# Mutating a nanobody against a DUF995 protein

The target was a DUF995 domain-containing protein from Betaproteobacteria.

Target sequence: MRLSRRWIPLLAVLLGVALPAAYAQDMVLRDLESKSPRKLSKDEATALLTGAKMSRTSGRGNVHHWSNDAGGSFVVSSDNRGAGAVGASGRPTTAPGKWHISDDGRYCVFIEWRGVPTEEWCRFILQTTDGYYAVRSDSVGTERVYKLEIKK

Starting nanobody sequence: QVQLVESGGGMVQPGGSLRLSCAASGFTLSDANASWVRRAPGKGPEWVSTITKSDGKISYADSVKGRFTISRDNAKNTLYLQMNSLKPEDTALYYCATSSFKKGELSSHWGQGTQVTVSS

Computed backbone of the complex, before any changes:
């Protein structure tokens, strides 16, 4: 049993098994303390995100792309990596979406995927020394943060 | 109560200098990351400079490097921005902004801003 799901220190060292990528990607708000985080105001988040091209990898590995058009609408596209996830056809999928910045500065997104519940979330935007992050709550140190991939 | 009050704005000719102040009350400024942010007429806000809590590491936007100097006076609980070689494009409302962690919670505050006008 060379590859074990059990954490055996000697075998992990010999096999060079890295921790799952989830540990390296599961940052929390407290981890940002060393990166000098600054929460953006509503106006700052609006200026950053209006017209921004967004890219996000879903939990299933699909990459979603959209642009935050100034009118508050967009069409999201999902790449072929998750081909067949919706409709089982293996083709790229699209869905209508809406976005806005809340009065307290959260980036809010709504996506109406066909055949599943509406995807919706709101997150504060944090500027740091190594880029921008999104977080659901600025008052819970264990809250997961997500590195934003933003292109203007 | 936490309060940030900016002052020191005004009208100045191109090439001139101004020193902005941000007086903090209700918390210790050196326990927070402190920033200057500006908004030019008809434009969105632009980050200008940050001084980090405690260790005081400093960063600037490229547009102001070599002309602006951020500093902090811990005894006065005050953040400063020395602005030299001012240009018309530096005309903006300048805000002081702070962020700190307490027990894993991010706390953020903004002032009301002070106007800087650079004009012939």
């Amino acid at each position: 049993m060379r590859l074990s799901r059990r954490w055996i220190p000697l075998l992990a060292v010999l096999l060079g098994v890295a921790l799952p990528a989830a540990y390296a990607q599961d940052m929390v708000l407290r981890d940002l303390e060393s990166k000098s985080p600054r929460k953006l105001s509503k106006d700052e988040a609006t200026a950053l995100l209006t017209g921004a091209k967004m890219s996000r990898t879903s939990g299933r590995g699909n990459v979603h792309h959209w642009s935050n058009d100034a009118g508050g609408s967009f069409v999201v596209s999902s790449d072929n990596r998750g081909a067949g996830a919706v409709g089982a056809s293996g083709r790229p999928t699209t869905a209508p979406g809406k976005w806005h910045i809340s009065d307290d500065g959260r980036y809010c997104v709504f996506i109406e995927w066909r055949g599943v519940p509406t995807e919706e979330w709101c997150r504060f935007i944090l500027q740091t020394t190594d880029g921008y992050y999104a977080v659901r709550s600025d008052s819970v140190g264990t809250e997961r943060v997500y590195k934003l991939e933003i292109k203007k | 109560q936490v309060q940030l009050v900016e002052s020191g704005g005004g009208m100045v000719q191109p090439g001139g200098s101004l020193r902005l102040s941000c007086a903090a009350s209700g918390f210790t400024l050196s326990d927070a990351n402190a920033s200057w942010v500006r908004r030019a007429p008809g434009k969105g806000p632009e980050w200008v400079s940050t001084i980090t809590k405690s260790d005081g590491k400093i960063s600037y936007a490229d547009s102001v490097k070599g002309r602006f100097t951020i500093s902090r006076d811990n005894a006065k609980n005050t953040l400063y921005l020395q602005m030299n070689s001012l240009k018309p494009e530096d005309t903006a409302l300048y805000y002081c902004a702070t962020s700190s962690f307490k027990k894993g919670e991010l706390s953020s505050h903004w002032g009301q801003g002070t106007q800087v006008t650079v004009s012939s």

Every structure and outcome described here was computed, and none was measured.

Design 1. Together, L106H and S108D weakened predicted binding to the target. In the binder's CDR3 loop, L106 had rested against target P37 and L126 and formed a backbone hydrogen bond with target D138, while S108 had touched target K39. The mutant could not be placed reliably, so its contacts offered no explanation, and neither mutation could be blamed alone. The starting design remained the baseline.

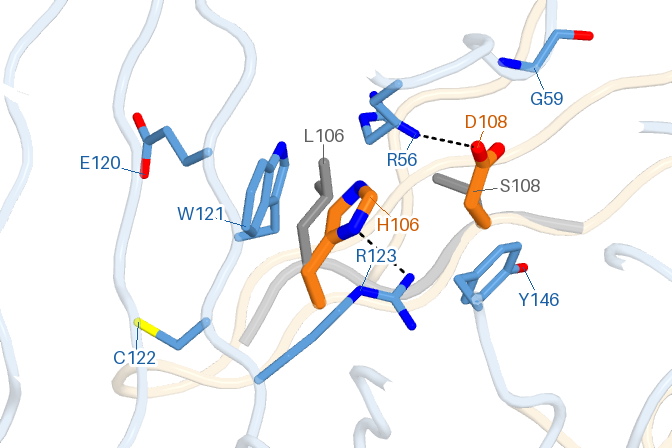
L106H and S108D with the old binder overlaid on the new pose, showing old side chains in gray, new ones in orange and target residues, including R56, E120, W121 and R123, in blue. Throughout, dashed lines are the polar contacts of just the one model drawn; the text counts only contacts that most of the models share.

Design 2. T52S and E105K probably left the binder gripping the target more tightly, going by the prediction. In CDR2, T52 had only grazed target S36, whereas serine hydrogen-bonded to it. In CDR3, lysine lay against target S139 just as glutamate had, and binder S99 gained a hydrogen bond to the backbone of target K39. The new bonds may have helped, as may the removal of a negative charge near target D138. Both mutations entered the baseline.

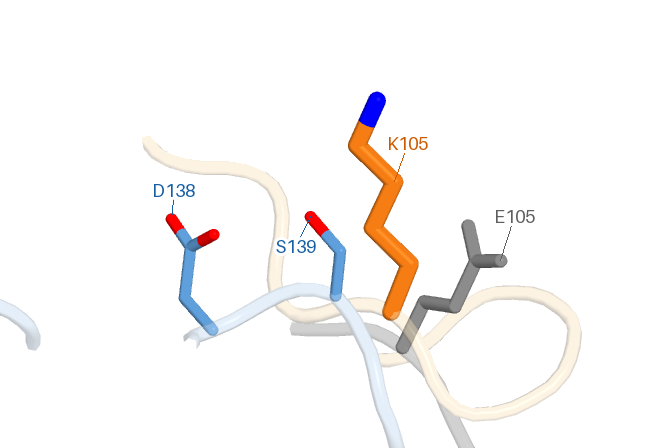
E105K with target D138 and S139.

Design 3. According to the prediction, the F101L variant bound the target better than the baseline. This CDR3 phenylalanine had contacted target L29, E33 and P37. Leucine kept all three and also reached target L32, while binder L106 gained packing against target D138. A smaller, more flexible hydrophobic side chain may fit this mostly helical patch better than a flat ring. F101L was carried forward.

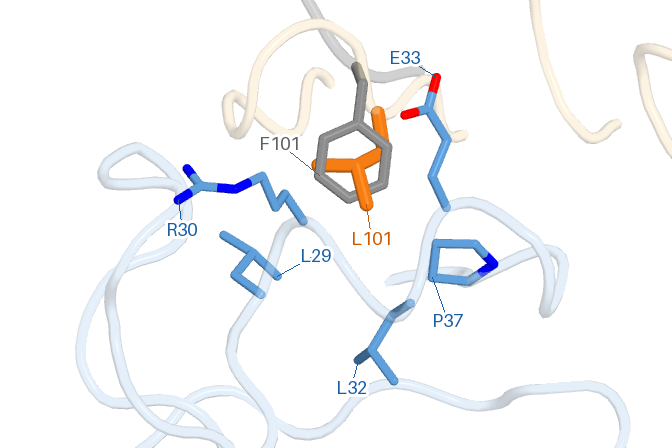
F101L with target L29, R30, L32, E33 and P37.

Design 4. After A97Q, the modelled binder held on to the target more tightly than the baseline did. Alanine, at the base of CDR3, had hardly reached target R38, but glutamine settled against it. The added reach probably outweighed the loss of a contact between binder W110 and target S41. A97Q joined the baseline.

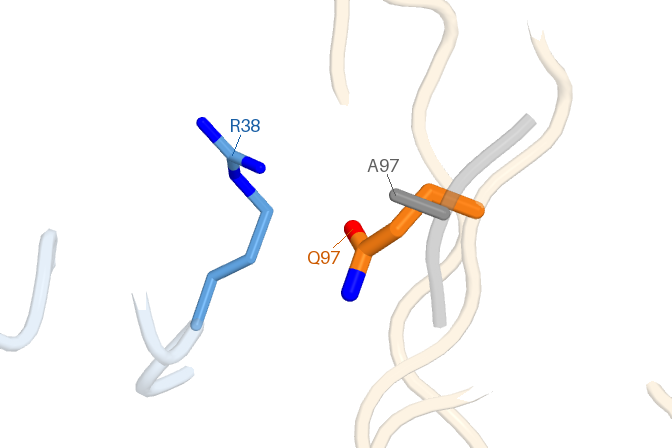
A97Q with target R38.

Design 5. Introducing L106I left the binder's predicted affinity about the same. Isoleucine gave up leucine's contacts with target P37 and K39 and picked up L126, while keeping both the packing and the backbone hydrogen bond with target D138. Binder S99 also gained a hydrogen bond to the backbone of target P37. The two similarly sized hydrophobic residues seemed to make an even trade, and the baseline kept leucine.

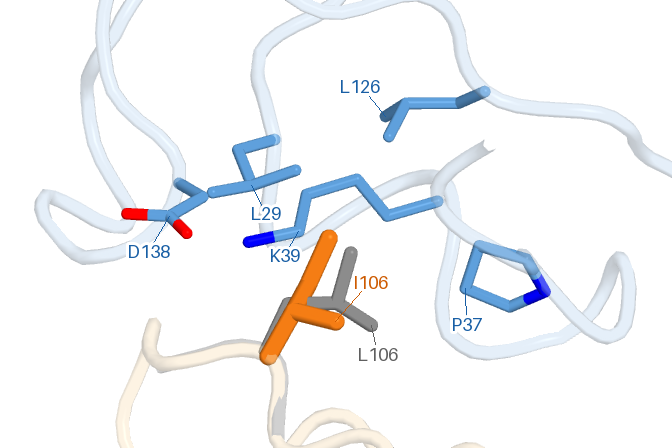
L106I with target L29, P37, K39, L126 and D138.

Design 6. A quick pass on K53E with G104P: the pair seemed to hurt predicted binding badly. In CDR2, K53 had formed a salt bridge with target E33, but glutamate, which shares that residue's charge, found no lasting partner. In CDR3, G104 had made backbone hydrogen bonds with target V140 and G141. Proline, which is rigid and lacks a backbone NH, only brushed target D138, S139 and V140. Either loss could have driven the drop, and a new hydrogen bond from binder S99 to the backbone of target P37 did not compensate. Neither mutation was kept.

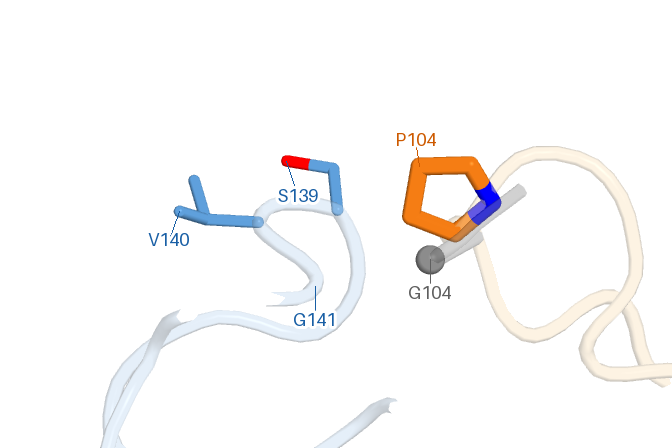
G104P with target S139, V140 and G141.

Design 7. N33I and S99Q greatly weakened computed binding. In CDR1, isoleucine touched target S36 and P37 but lost asparagine's hydrogen bond to S36. In CDR3, glutamine kept serine's contact with target R38, and added packing against target K39 and a hydrogen bond to its backbone. Elsewhere, binder S52 lost its hydrogen bond to target S36, binder R39 its packing against target D43, and binder L101 its contact with target L32. One or both bulkier residues may have gained local contacts at the expense of the wider fit. The baseline stood.

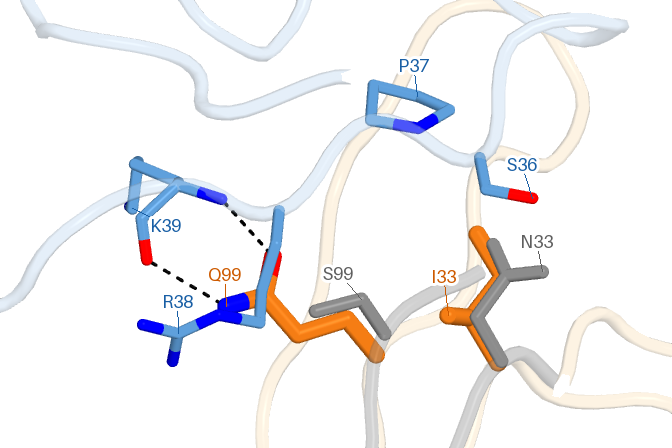
N33I and S99Q with target S36, P37, R38 and K39.

Design 8. In the prediction, S52I and S54D probably left the binder attached less tightly. Isoleucine still met target S36 but had no hydroxyl with which to bond to it. Position 54, also in CDR2, made no consistent target contact before or after. The salt bridge from binder K53 to target E33 disappeared too, as did the contact between binder W47 and target Q127. The lost polar bonds were a plausible cause, though the two mutations were not tested separately. Both were dropped.

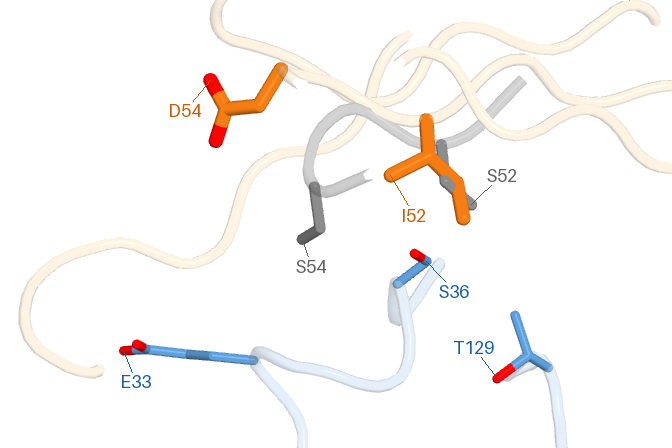
S52I and S54D with target E33, S36 and T129.

Design 9. The Q97D variant was predicted to bind far worse than the baseline. Glutamine had lain against target R38, and an acid might seem a natural partner for arginine. Yet the aspartate variant had no dependable binding pose, so the cause stayed uncertain. Its short side chain may have held a charge in the interface without reaching a partner. The baseline kept Q97.

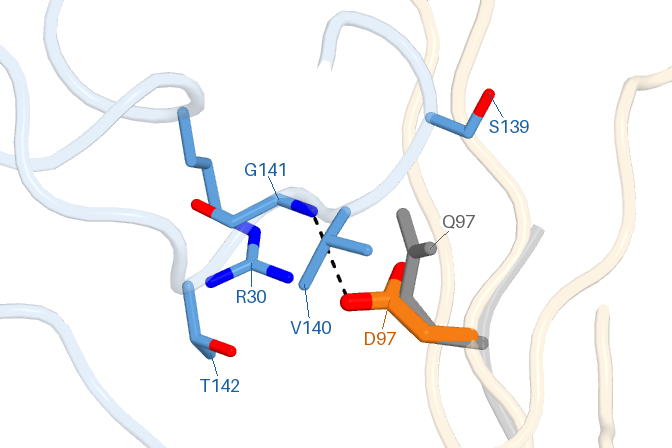
Q97D with the old binder overlaid on the new pose, alongside target R30, S139, V140, G141 and T142.

Design 10. After K105A, the binder was expected to hold the target about as tightly as the baseline did. Alanine touched target S139 just as lysine had, suggesting that neither length nor positive charge mattered much here. The gain in design 2 may therefore have come from T52S, from removing the glutamate, or from both. K105 stayed.

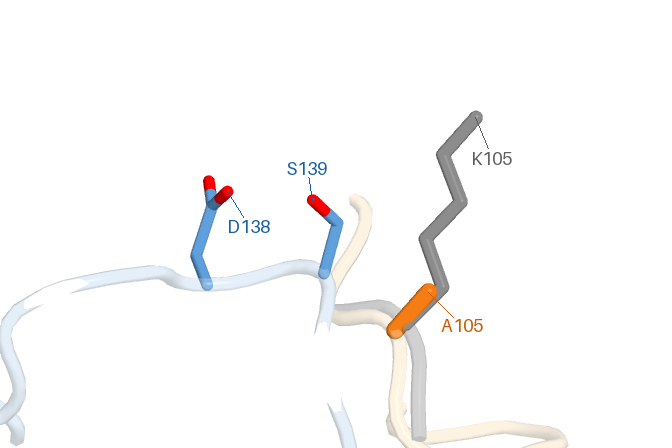
K105A with target D138 and S139.

Design 11. Introducing L106R sharply decreased the binder's computed affinity. Leucine had nestled among target P37, K39 and D138, with its backbone bonded to that of D138. With arginine, no trustworthy arrangement of the complex emerged. A long, charged side chain was probably a poor substitute for compact hydrophobic packing, even with an aspartate nearby. The mutation was discarded.

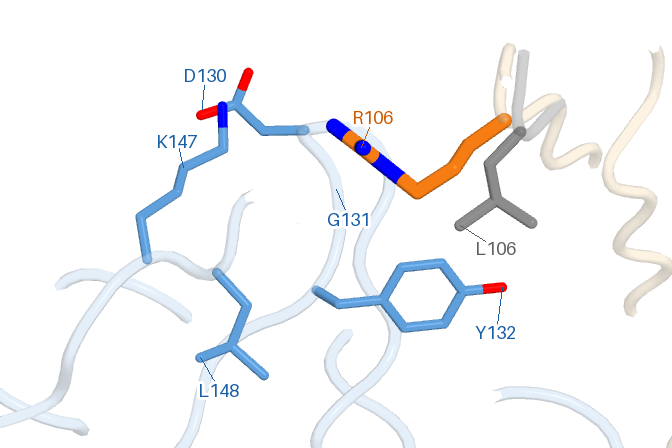
L106R with the old binder overlaid on the new pose, alongside target D130, G131, Y132, K147 and L148.

Design 12. A quick look at L106K: it seemed to hurt modelled binding severely. Leucine's contacts with target P37, K39 and D138 again gave way to a pose too uncertain to interpret. Since isoleucine had been tolerated and both basic residues had not, the position appeared to need an uncharged, aliphatic side chain. L106 remained in the baseline.

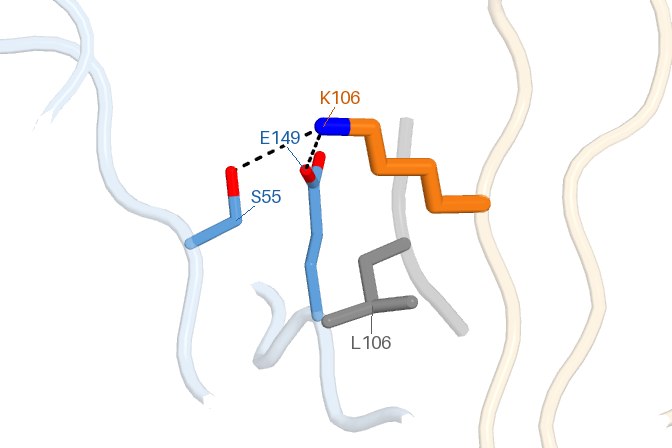
L106K with the old binder overlaid on the new pose, alongside target S55 and E149.

Design 13. N33H left predicted binding essentially unchanged. Histidine preserved asparagine's packing and hydrogen bond with target S36 and added a hydrogen bond to the backbone of target E33. Meanwhile, binder L101 lost touch with target L32, which may have cancelled any benefit. The baseline kept N33.

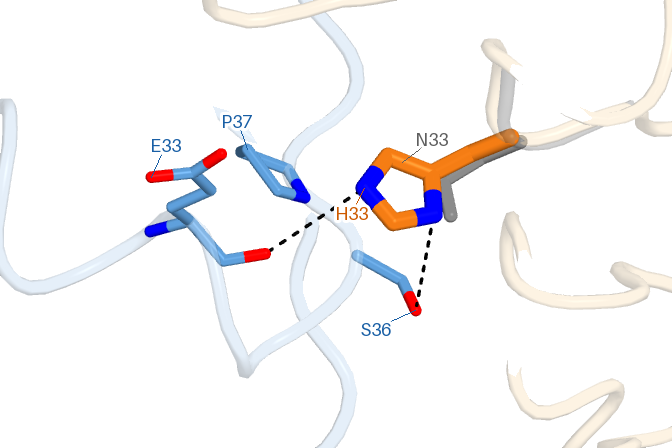
N33H with target E33, S36 and P37.

Design 14. As modelled, L101H probably left the binder holding the target less tightly. Histidine met the same target residues as leucine: L29, L32, E33 and P37. However, binder K53 lost its salt bridge with target E33, and binder G104 lost its backbone hydrogen bond with target V140. A polar ring may have suited this largely hydrophobic patch poorly and unsettled nearby contacts. Leucine was retained.

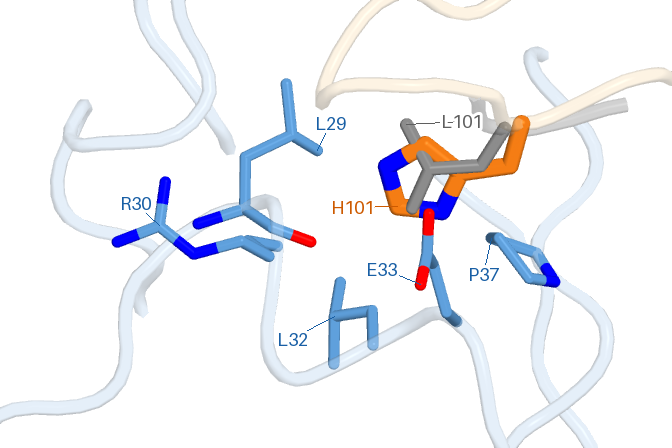
L101H with target L29, R30, L32, E33 and P37.

Design 15. According to the prediction, the Q97E variant bound about as well as the baseline. Glutamate turned glutamine's packing against target R38 into a salt bridge, and binder W47 also came into contact with that arginine. The cost of taking a charge out of water may have offset the attraction. Compared with Q97D, this suggested that an acid was acceptable here if it was long enough to reach its partner. Q97 stayed.

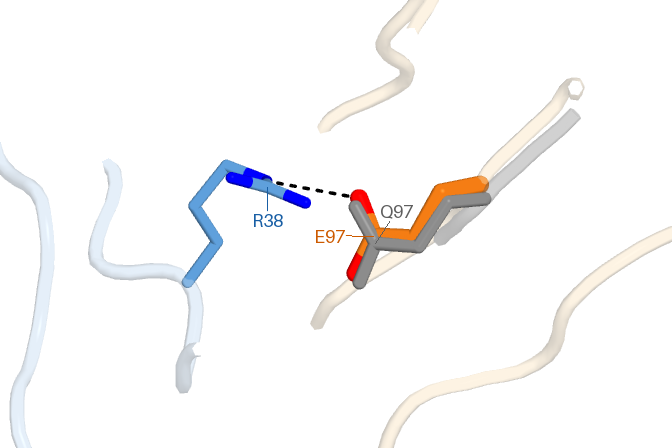
Q97E with target R38.

The best design overall was design 4, which carried T52S, A97Q, F101L and E105K. It was predicted to bind far better than the starting nanobody, and its interface was modelled with confidence.

Final sequence: QVQLVESGGGMVQPGGSLRLSCAASGFTLSDANASWVRRAPGKGPEWVSTISKSDGKISYADSVKGRFTISRDNAKNTLYLQMNSLKPEDTALYYCQTSSLKKGKLSSHWGQGTQVTVSS

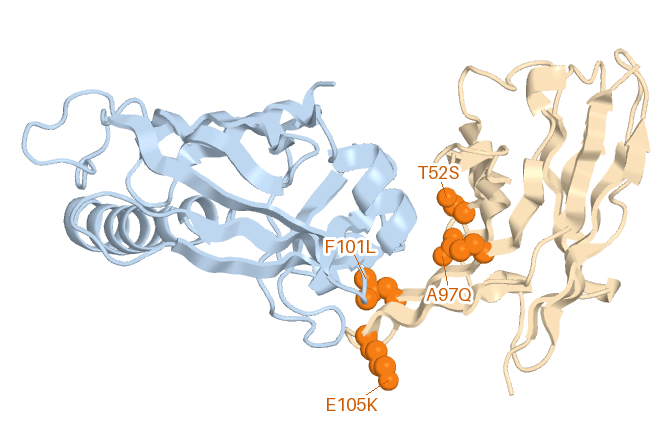
The whole final complex, with the target in pale blue, the binder in pale orange and the side chains that differ from the start as orange spheres.

So what did this target want from a binder? The predictions favored aliphatic side chains at two CDR3 positions. At 101, facing target L29, L32, E33 and P37, leucine did better than phenylalanine or histidine. At 106, beside target D138, leucine and isoleucine served about equally. Position 97 did best with glutamine or glutamate, both long enough to engage target R38, while 105 accepted alanine as readily as lysine.

Around these, the favored designs had hydrogen-bonding partners for target S36, namely serine at 52 and asparagine or histidine at 33. They also kept K53 opposite target E33, and G104 bonded to the backbone of target V140 and G141. In the final model, framework residues R39, P45 and W110 covered target D43 and E44, and W47 met target Q127, although none of these was mutated.

The predictions argued against a positive charge at 106, aspartate at 97 and histidine at 101. They also disfavored L106H with S108D, K53E with G104P, N33I with S99Q, and S52I with S54D, each judged only as a pair. Extra contacts at a mutated position were no guarantee of better predicted binding, particularly when established contacts elsewhere were lost.